The target was profilin, a small actin-binding protein: MSWDSYISSLTQSEWVDDAVILGATPGQESIWASAPGGWLSGVTAAEVKAILNTDRGKLFCNGVTLAGKRCTVVRDALFVDGQFTMDVKMKTSEKEPDPFSLTIGKSISALIIAKGVKDAHGGKVNPPVFDMALYLRKMNM

The starting design was an 81-residue minibinder: LEEIYRILNKNKDFSVNELKEALIIMARDPDMPERAADYIHFYKDMAEGKGDEKSARDYKELIDYIKSGDLEKFVRKLRSI

Modelled complex:
Amino acid sequence: MSWDSYISSLTQSEWVDDAVILGATPGQESIWASAPGGWLSGVTAAEVKAILNTDRGKLFCNGVTLAGKRCTVVRDALFVDGQFTMDVKMKTSEKEPDPFSLTIGKSISALIIAKGVKDAHGGKVNPPVFDMALYLRKMNM
Amino acid sequence: LEEIYRILNKNKDFSVNELKEALIIMARDPDMPERAADYIHFYKDMAEGKGDEKSARDYKELIDYIKSGDLEKFVRKLRSI
Repeated sequence: MSWDSYISSLTQSEWVDDAVILGATPGQESIWASAPGGWLSGVTAAEVKAILNTDRGKLFCNGVTLAGKRCTVVRDALFVDGQFTMDVKMKTSEKEPDPFSLTIGKSISALIIAKGVKDAHGGKVNPPVFDMALYLRKMNM
Repeated sequence: LEEIYRILNKNKDFSVNELKEALIIMARDPDMPERAADYIHFYKDMAEGKGDEKSARDYKELIDYIKSGDLEKFVRKLRSI
């Protein structure tokens, strides 16, 4: 199954309109696949490294950035066994007034990020990301 | 803020009462009430996905109290659950 097929699986959700899958291995934080027409393809290796920082409290206090967009952390279980997901919300500005929800999931070797449609809250965006991260972990990936 | 983080993520040996008190602190802080509402909304969505209508209604009520600034009703409702 190609990585583009995994992206299509995520965007089949009525709540998800953008997604990206990246390498989570240090030195290999490159994009494997992304949804056409979205902006999650702009996520950088530096942003991935920051999300994978061991100091989780710092991320909760300071937030994270995705493709240059600042986000607050709503819930962080990215390194919690049996969960492996983190939920964030974009900060609003005059230029970007919509506080989109995003879910970040971690498999053994990949980071999966999905963006919610307008008005989708994190509990709508999380399940498909959670399921995919769990599936990939079962496949030793 | 880090203490609140540890409580909210429930991957540690924190009680339900410690979680409720962390949410009360967040809801009362003028810089954090939206974060408390967002956290609760996540679990409202999860309750809806499970068909747990009572929990979803309870969480919606809590969110409404935060948004209206009725923190006394928020605290009373949260502690009753």

The site ran from a helical patch on profilin (R56, G57, F60, C61), across strand residues V73 to D76, D87 and K89, to H121 and the helix beginning at G122. The binder's N-terminus and first helix lay over the F60 patch, while its third helix reached from there to profilin's K124. All structures and binding effects described here came from computation, and none was measured. Each round was compared with the parent sequence, the best design up to that point.

Round 1 tested Y5H, which left computed binding about level. The tyrosine, in the binder's first helix, had rested against profilin's R56, G57, F60 and D76. The smaller histidine ring kept all but D76, suggesting that this contact contributed little. The mutation was not kept.

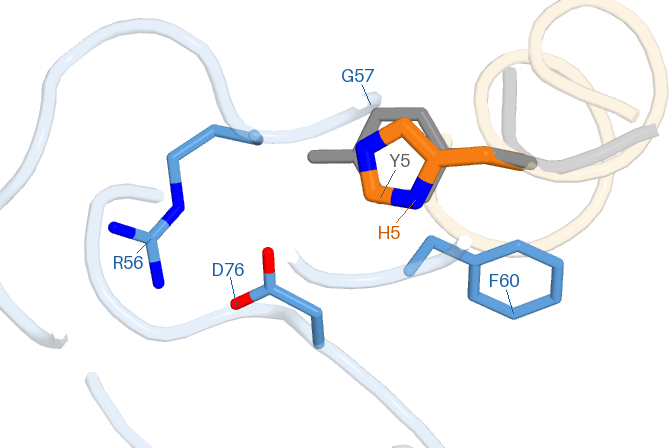
Y5H beside profilin's R56, G57, F60 and D76, with the old side chain in gray, the new one in orange and target residues in blue. The close-ups each come from a single predicted structure, whose polar contacts are dashed; the discussion ignores those that don't recur across predictions.

In round 2, L1F/Y5K/H41S/E48D scored far below the parent sequence. L1 and Y5 had covered the target's F60 patch, H41 had met its H121, and E48 had formed a salt bridge with its K124. Both ends of the interface changed at once and the variant could not be placed reliably, so no single mutation could be blamed.

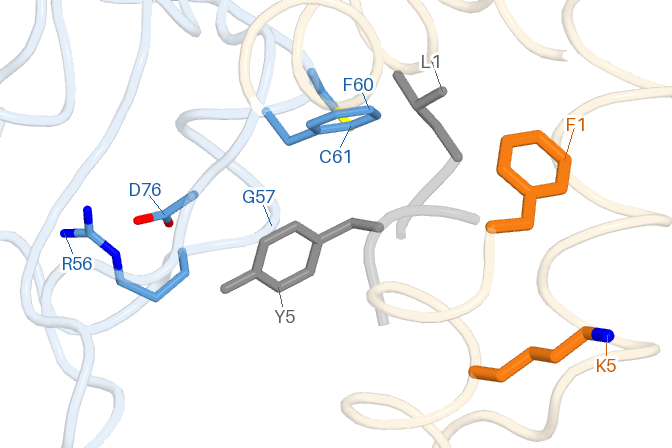
Y5K and L1F laid onto the earlier design's pose, near profilin's R56, G57, F60, C61 and D76.

N17P, in round 3, was predicted to strengthen binding and entered the parent sequence. Position 17, in the second helix, had no lasting contact with profilin as either residue, so contacts did not explain the gain. Proline restricts the backbone and may have steadied the fold.

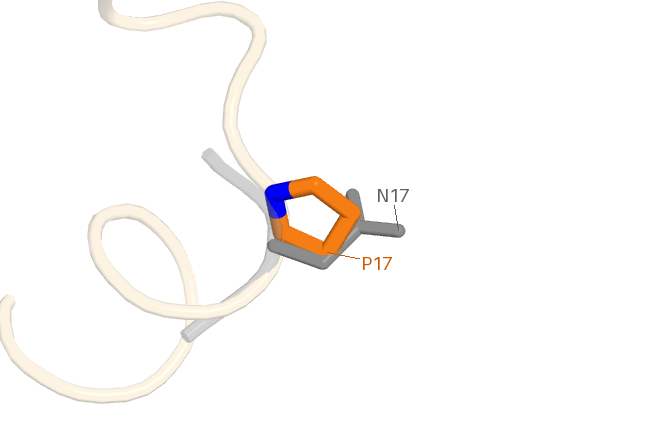
N17P, with no target residue close enough to be drawn.

Round 4 brought E2D/R35A, and computed binding went down. The shorter acid at position 2 only grazed profilin's G57 and C61. R35, in the third helix, had leaned on the target's F60 and hydrogen-bonded to the backbone of F60 and V73. Alanine could do neither, and the binder's I4 also lost touch with F60. Removing the arginine was the likelier cause, though it was not tested alone.

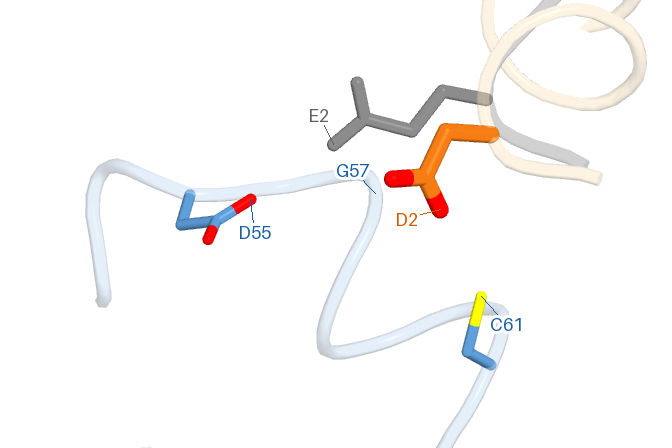
E2D near profilin's D55, G57 and C61.

With D45V in round 5, the modelled interface deteriorated sharply. The aspartate, in the third helix, had hydrogen-bonded to the backbone of profilin's G123. Valine still touched G123 and K124 and added H121, but had no polar group for that bond. The binder's E48 also lost its salt bridge to K124, and D38 its packing against K89. Backbone NH groups at the start of a helix welcome a carboxylate, which probably explains why aspartate suited this spot.

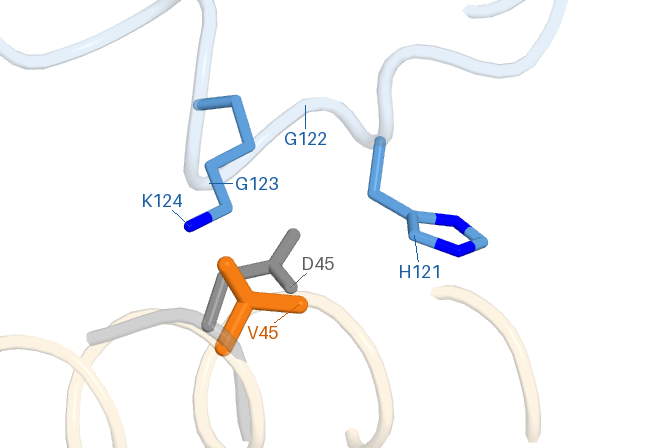
D45V beside profilin's H121, G122, G123 and K124.

Round 6 combined E2Y/H41F/F42K/E48D, computed to be highly unfavorable. No dependable binding arrangement emerged. The binder's F42 had nestled among profilin's R75, D87, G122, G123 and N126, where the glycines leave room for a flat ring. A flexible, charged lysine was plausibly a poor substitute, but the accompanying changes could also have disrupted the H121 contact and the K124 salt bridge.

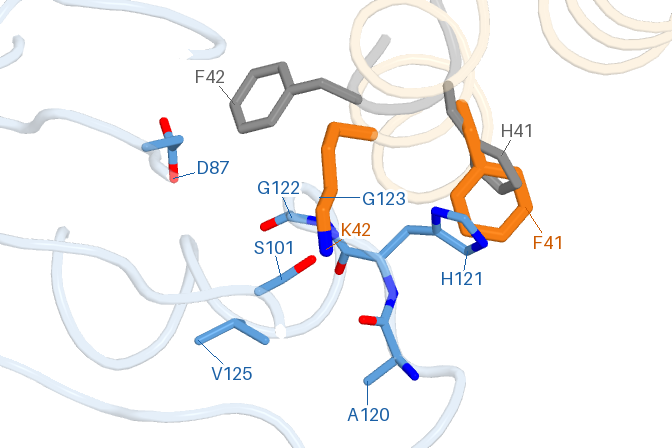
F42K and H41F laid onto the earlier design's pose, near profilin's D87, H121, G122 and G123.

In round 7, L1M/N11E/K12Q/I81L scored above the parent sequence and replaced it. Methionine preserved the hydrophobic contact of position 1 with profilin's F60 and C61. Loop residue 11, previously without a stable partner, gained a salt bridge to the target's R75, and the binder's Y43 switched from lying against R75 to hydrogen-bonding with it. Q12 gave up a faint contact with profilin's Q83, and position 81 stayed out of the interface. The new polar contacts might have helped, but the gain belonged to the set.

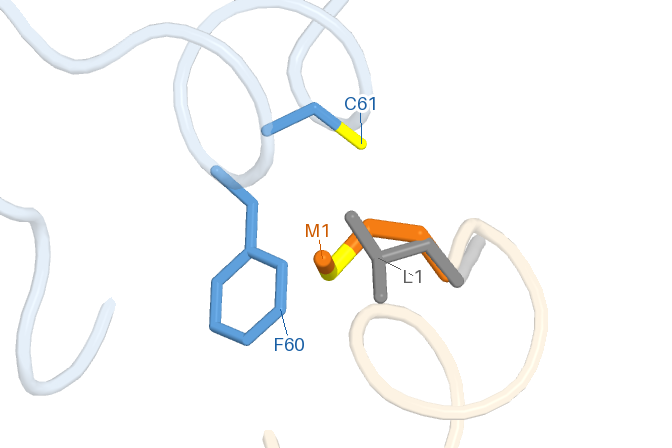
L1M against profilin's F60 and C61.

Round 8, M1E/N9R/D38A/H41Y, was predicted to weaken binding greatly. The complex was too uncertain to show new contacts. Glutamate replaced a hydrophobic partner of profilin's F60 and C61, alanine removed the acid paired with its K89, and tyrosine replaced a histidine now hydrogen-bonded to its H121. Any of these might have mattered, as might the new charge at position 9.

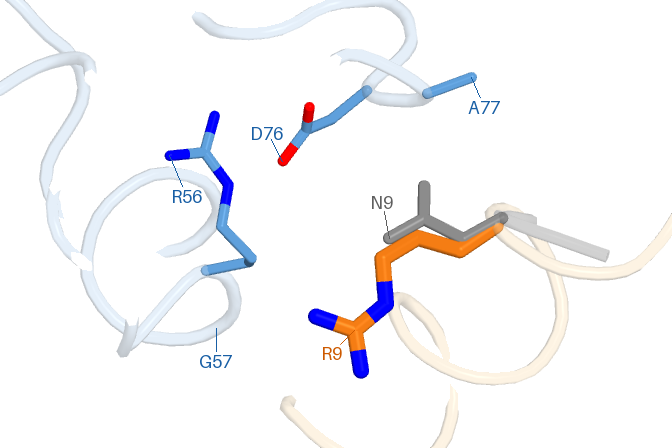
N9R laid onto the earlier design's pose, near profilin's R56, G57, D76 and A77.

N9F made no real difference to computed binding in round 9. The asparagine, in the first helix, had only skimmed the target, whereas phenylalanine spread over profilin's F60 and V73 to D76. Meanwhile the binder's E11 lost its salt bridge, E2 left the target's G57 and Y5 left its D76. Gains and losses may have cancelled, and N9 stayed.

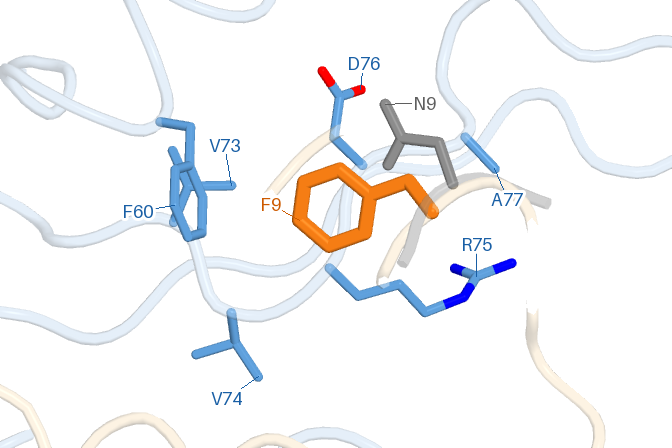
N9F beside profilin's F60 and V73 to A77.

Round 10 tried E11S, which scored about the same as the parent sequence and was set aside. Serine gave up the salt bridge to profilin's R75 and found no other partner. Exposed ion pairs compete with water and often add little, so this bridge probably did not account for round 7 by itself.

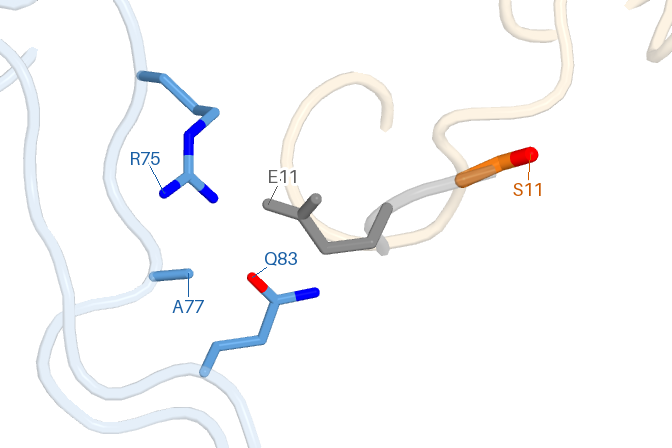
E11S near profilin's R75, A77 and Q83.

E2Y/E11Y, in round 11, was computed to be neutral and was not retained. Neither tyrosine settled against the target. The binder shed a possible repulsion between E2 and profilin's D55, but also lost the E11 salt bridge and the Y43 hydrogen bond to R75, leaving Y43 simply resting there. Neither glutamate appeared essential.

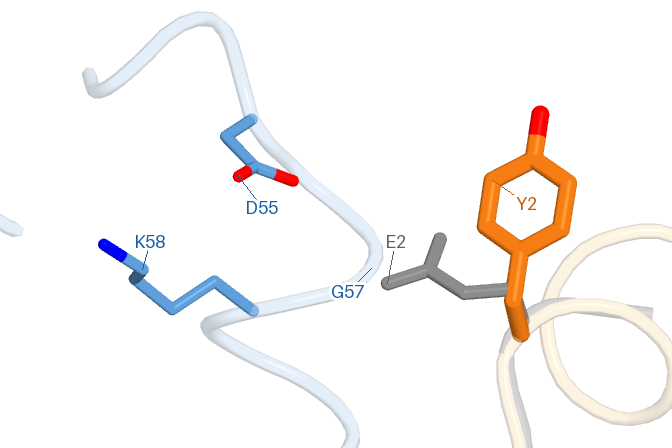
E2Y near profilin's D55, G57 and K58.

The modelled interface improved in round 12 with Y5H/P33A, and both mutations were carried forward. Histidine again kept profilin's R56, G57 and F60 and let go of D76. Position 33 made no lasting target contact before or after. Because Y5H had been neutral in round 1, replacing the proline may have helped the third helix, but the parent sequence had changed since then and P33A was never tested alone.

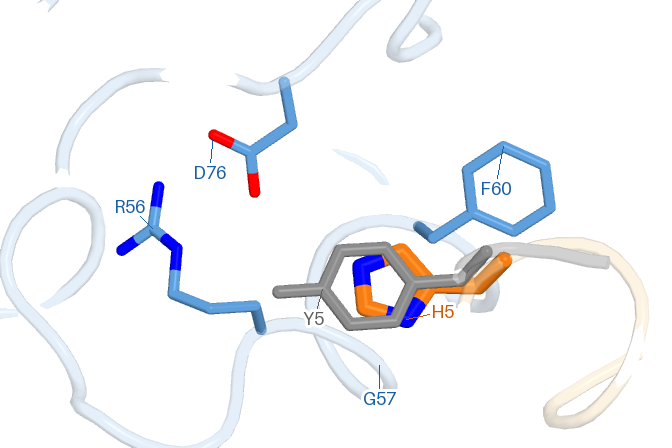
Y5H beside profilin's R56, G57, F60 and D76.

For H5R in round 13, computed binding hardly moved, and histidine remained. Arginine touched profilin's R56 and F60 but not G57, and the binder's E2 was no longer close to the target's D55. Position 5 seemed tolerant even of a positive charge beside R56.

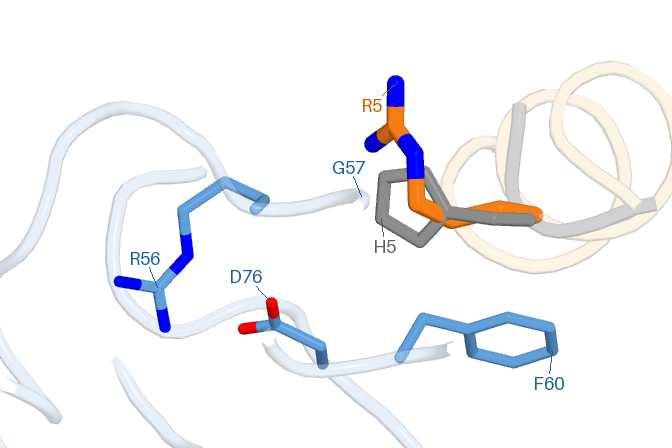
H5R near profilin's R56, G57, F60 and D76.

Round 14 introduced H5A, which was computed to be favorable and joined the parent sequence. Alanine touched only profilin's F60, while the binder's Y43 gained packing against R75. Its small size and strong helix preference may have let the binder settle more comfortably. The contacts of the larger residues with the target's R56 and G57 were apparently dispensable.

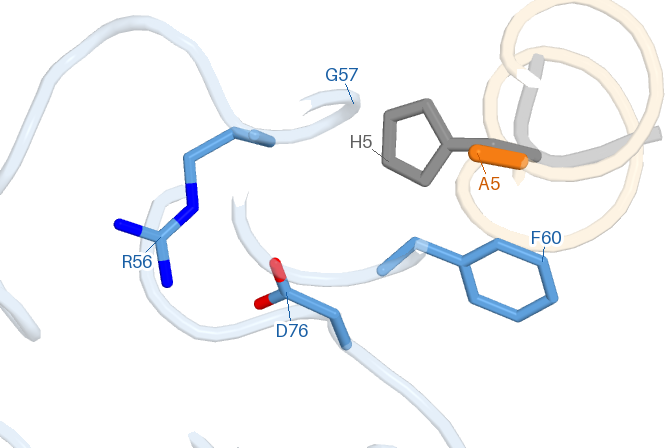
H5A near profilin's R56, G57, F60 and D76.

In round 15, A5V/R35V/H41Q/F42Y sent computed binding steeply down. No trustworthy placement was found. Valine at 35 could not reproduce the arginine's hydrogen bonds to profilin's backbone, and tyrosine added a hydroxyl where F42 had fitted against the target's G122 and G123. With the binder's contacts to F60 and H121 also altered, the causes could not be separated.

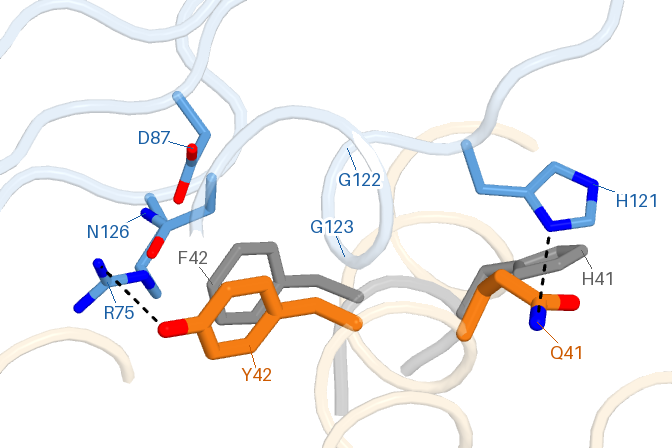
F42Y and H41Q near profilin's R75, D87, H121, G122, G123 and N126.

D45W/M46Y scored well below the parent sequence in round 16. Like valine earlier, tryptophan touched profilin's H121, G123 and K124 without the backbone hydrogen bond, and the binder's E48 again lost its salt bridge. Y46 lost methionine's contact with G123. A new hydrogen bond from the binder's Q12 to the target's Q83 came with the loss of E11's contacts. The repeated pattern supported a need for aspartate at 45, although M46Y may have contributed.

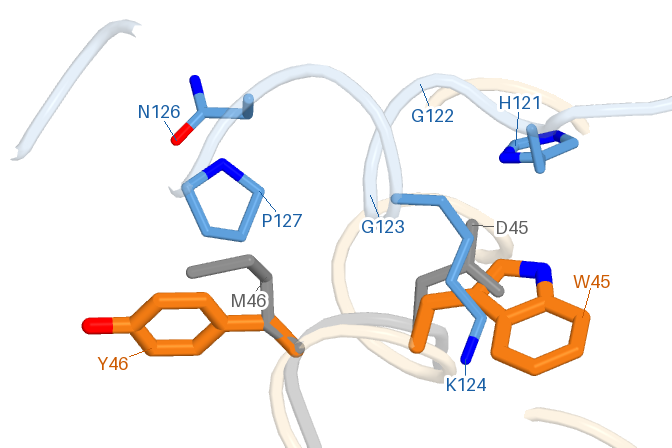
D45W and M46Y beside profilin's H121 to K124, N126 and P127.

Round 17 tested A5Y/N9Q/D29N/H41E, and the modelled interface deteriorated markedly. Tyrosine regained profilin's R56 and G57, Q9 hydrogen-bonded to the D76 backbone, E41 kept a hydrogen bond to H121, and N29 stayed clear of the target. The binder's D45 and M46 gained contacts too, but E11 and Y43 lost their polar links to profilin's R75. Similar losses had been tolerated in round 11, so contacts did not readily explain the drop, though restoring bulk at position 5 may have played a part.

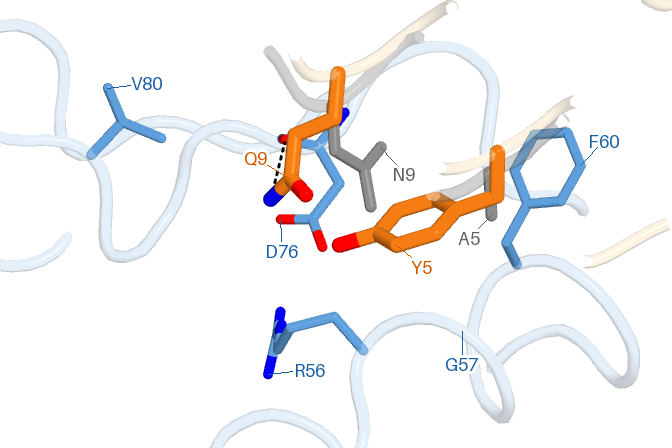
A5Y and N9Q near profilin's R56, G57, F60, D76 and V80.

Round 18 made E2K/L8Y/D38N/F42L, predicted to weaken binding substantially. The binder shifted on the target. Position 8 moved from profilin's F60 to G123, N38 traded V74 and the K89 salt bridge for N126 and F130, and L42 touched only N126 and P127. K2 found no partner, and the binder's E11 and M32 lost their contacts. Changing several anchoring residues together probably let the binder slide.

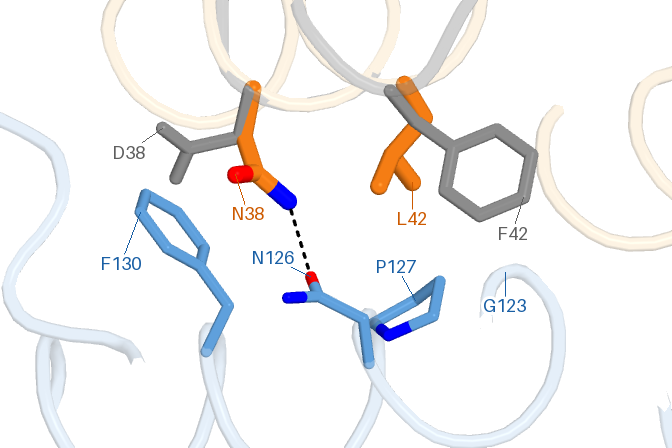
F42L and D38N, with the old binder laid onto the new pose, near profilin's G123, N126, P127 and F130.

The best design overall came from round 14. It carried L1M/Y5A/N11E/K12Q/N17P/P33A/I81L and scored far above the start, with a confidently predicted interface: MEEIARILNKEQDFSVPELKEALIIMARDPDMAERAADYIHFYKDMAEGKGDEKSARDYKELIDYIKSGDLEKFVRKLRSL

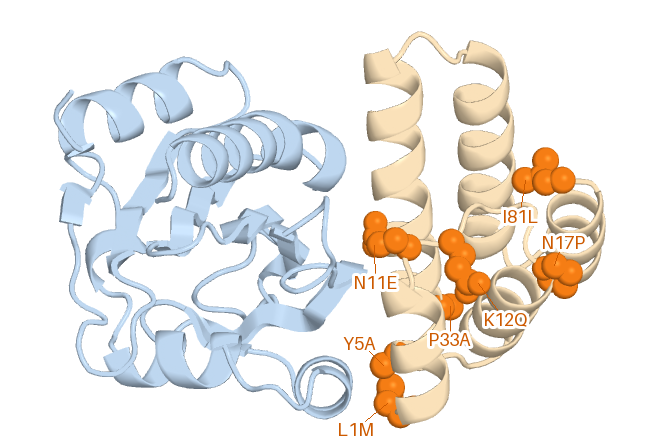
The final complex, with profilin in pale blue, the binder in pale orange and the side chains changed from the start as orange spheres.

The predictions favored a binder that surrounded profilin's F60 with nonpolar side chains, here M1, I4, A5, L8 and M32, with small alanine preferred at position 5. Along the third helix they favored arginine at 35 to reach the backbone of the target's F60 and V73, acids at 34 and 38 facing K89, histidine at 41 against H121, phenylalanine at 42 against G122 and G123, and tyrosine at 43 beside R75. Aspartate at 45, bonded to the G123 backbone, had the most direct support, with glutamate at 48 pairing with K124 nearby. The case for the other third-helix residues rested on their contacts or on combined mutations.

Binder positions 2, 9 and 11 were more forgiving, and proline at 17 helped from outside the interface. The predictions argued against hydrophobic replacements for D45, against changing several anchors at once, and against adding bulk merely to touch more of profilin.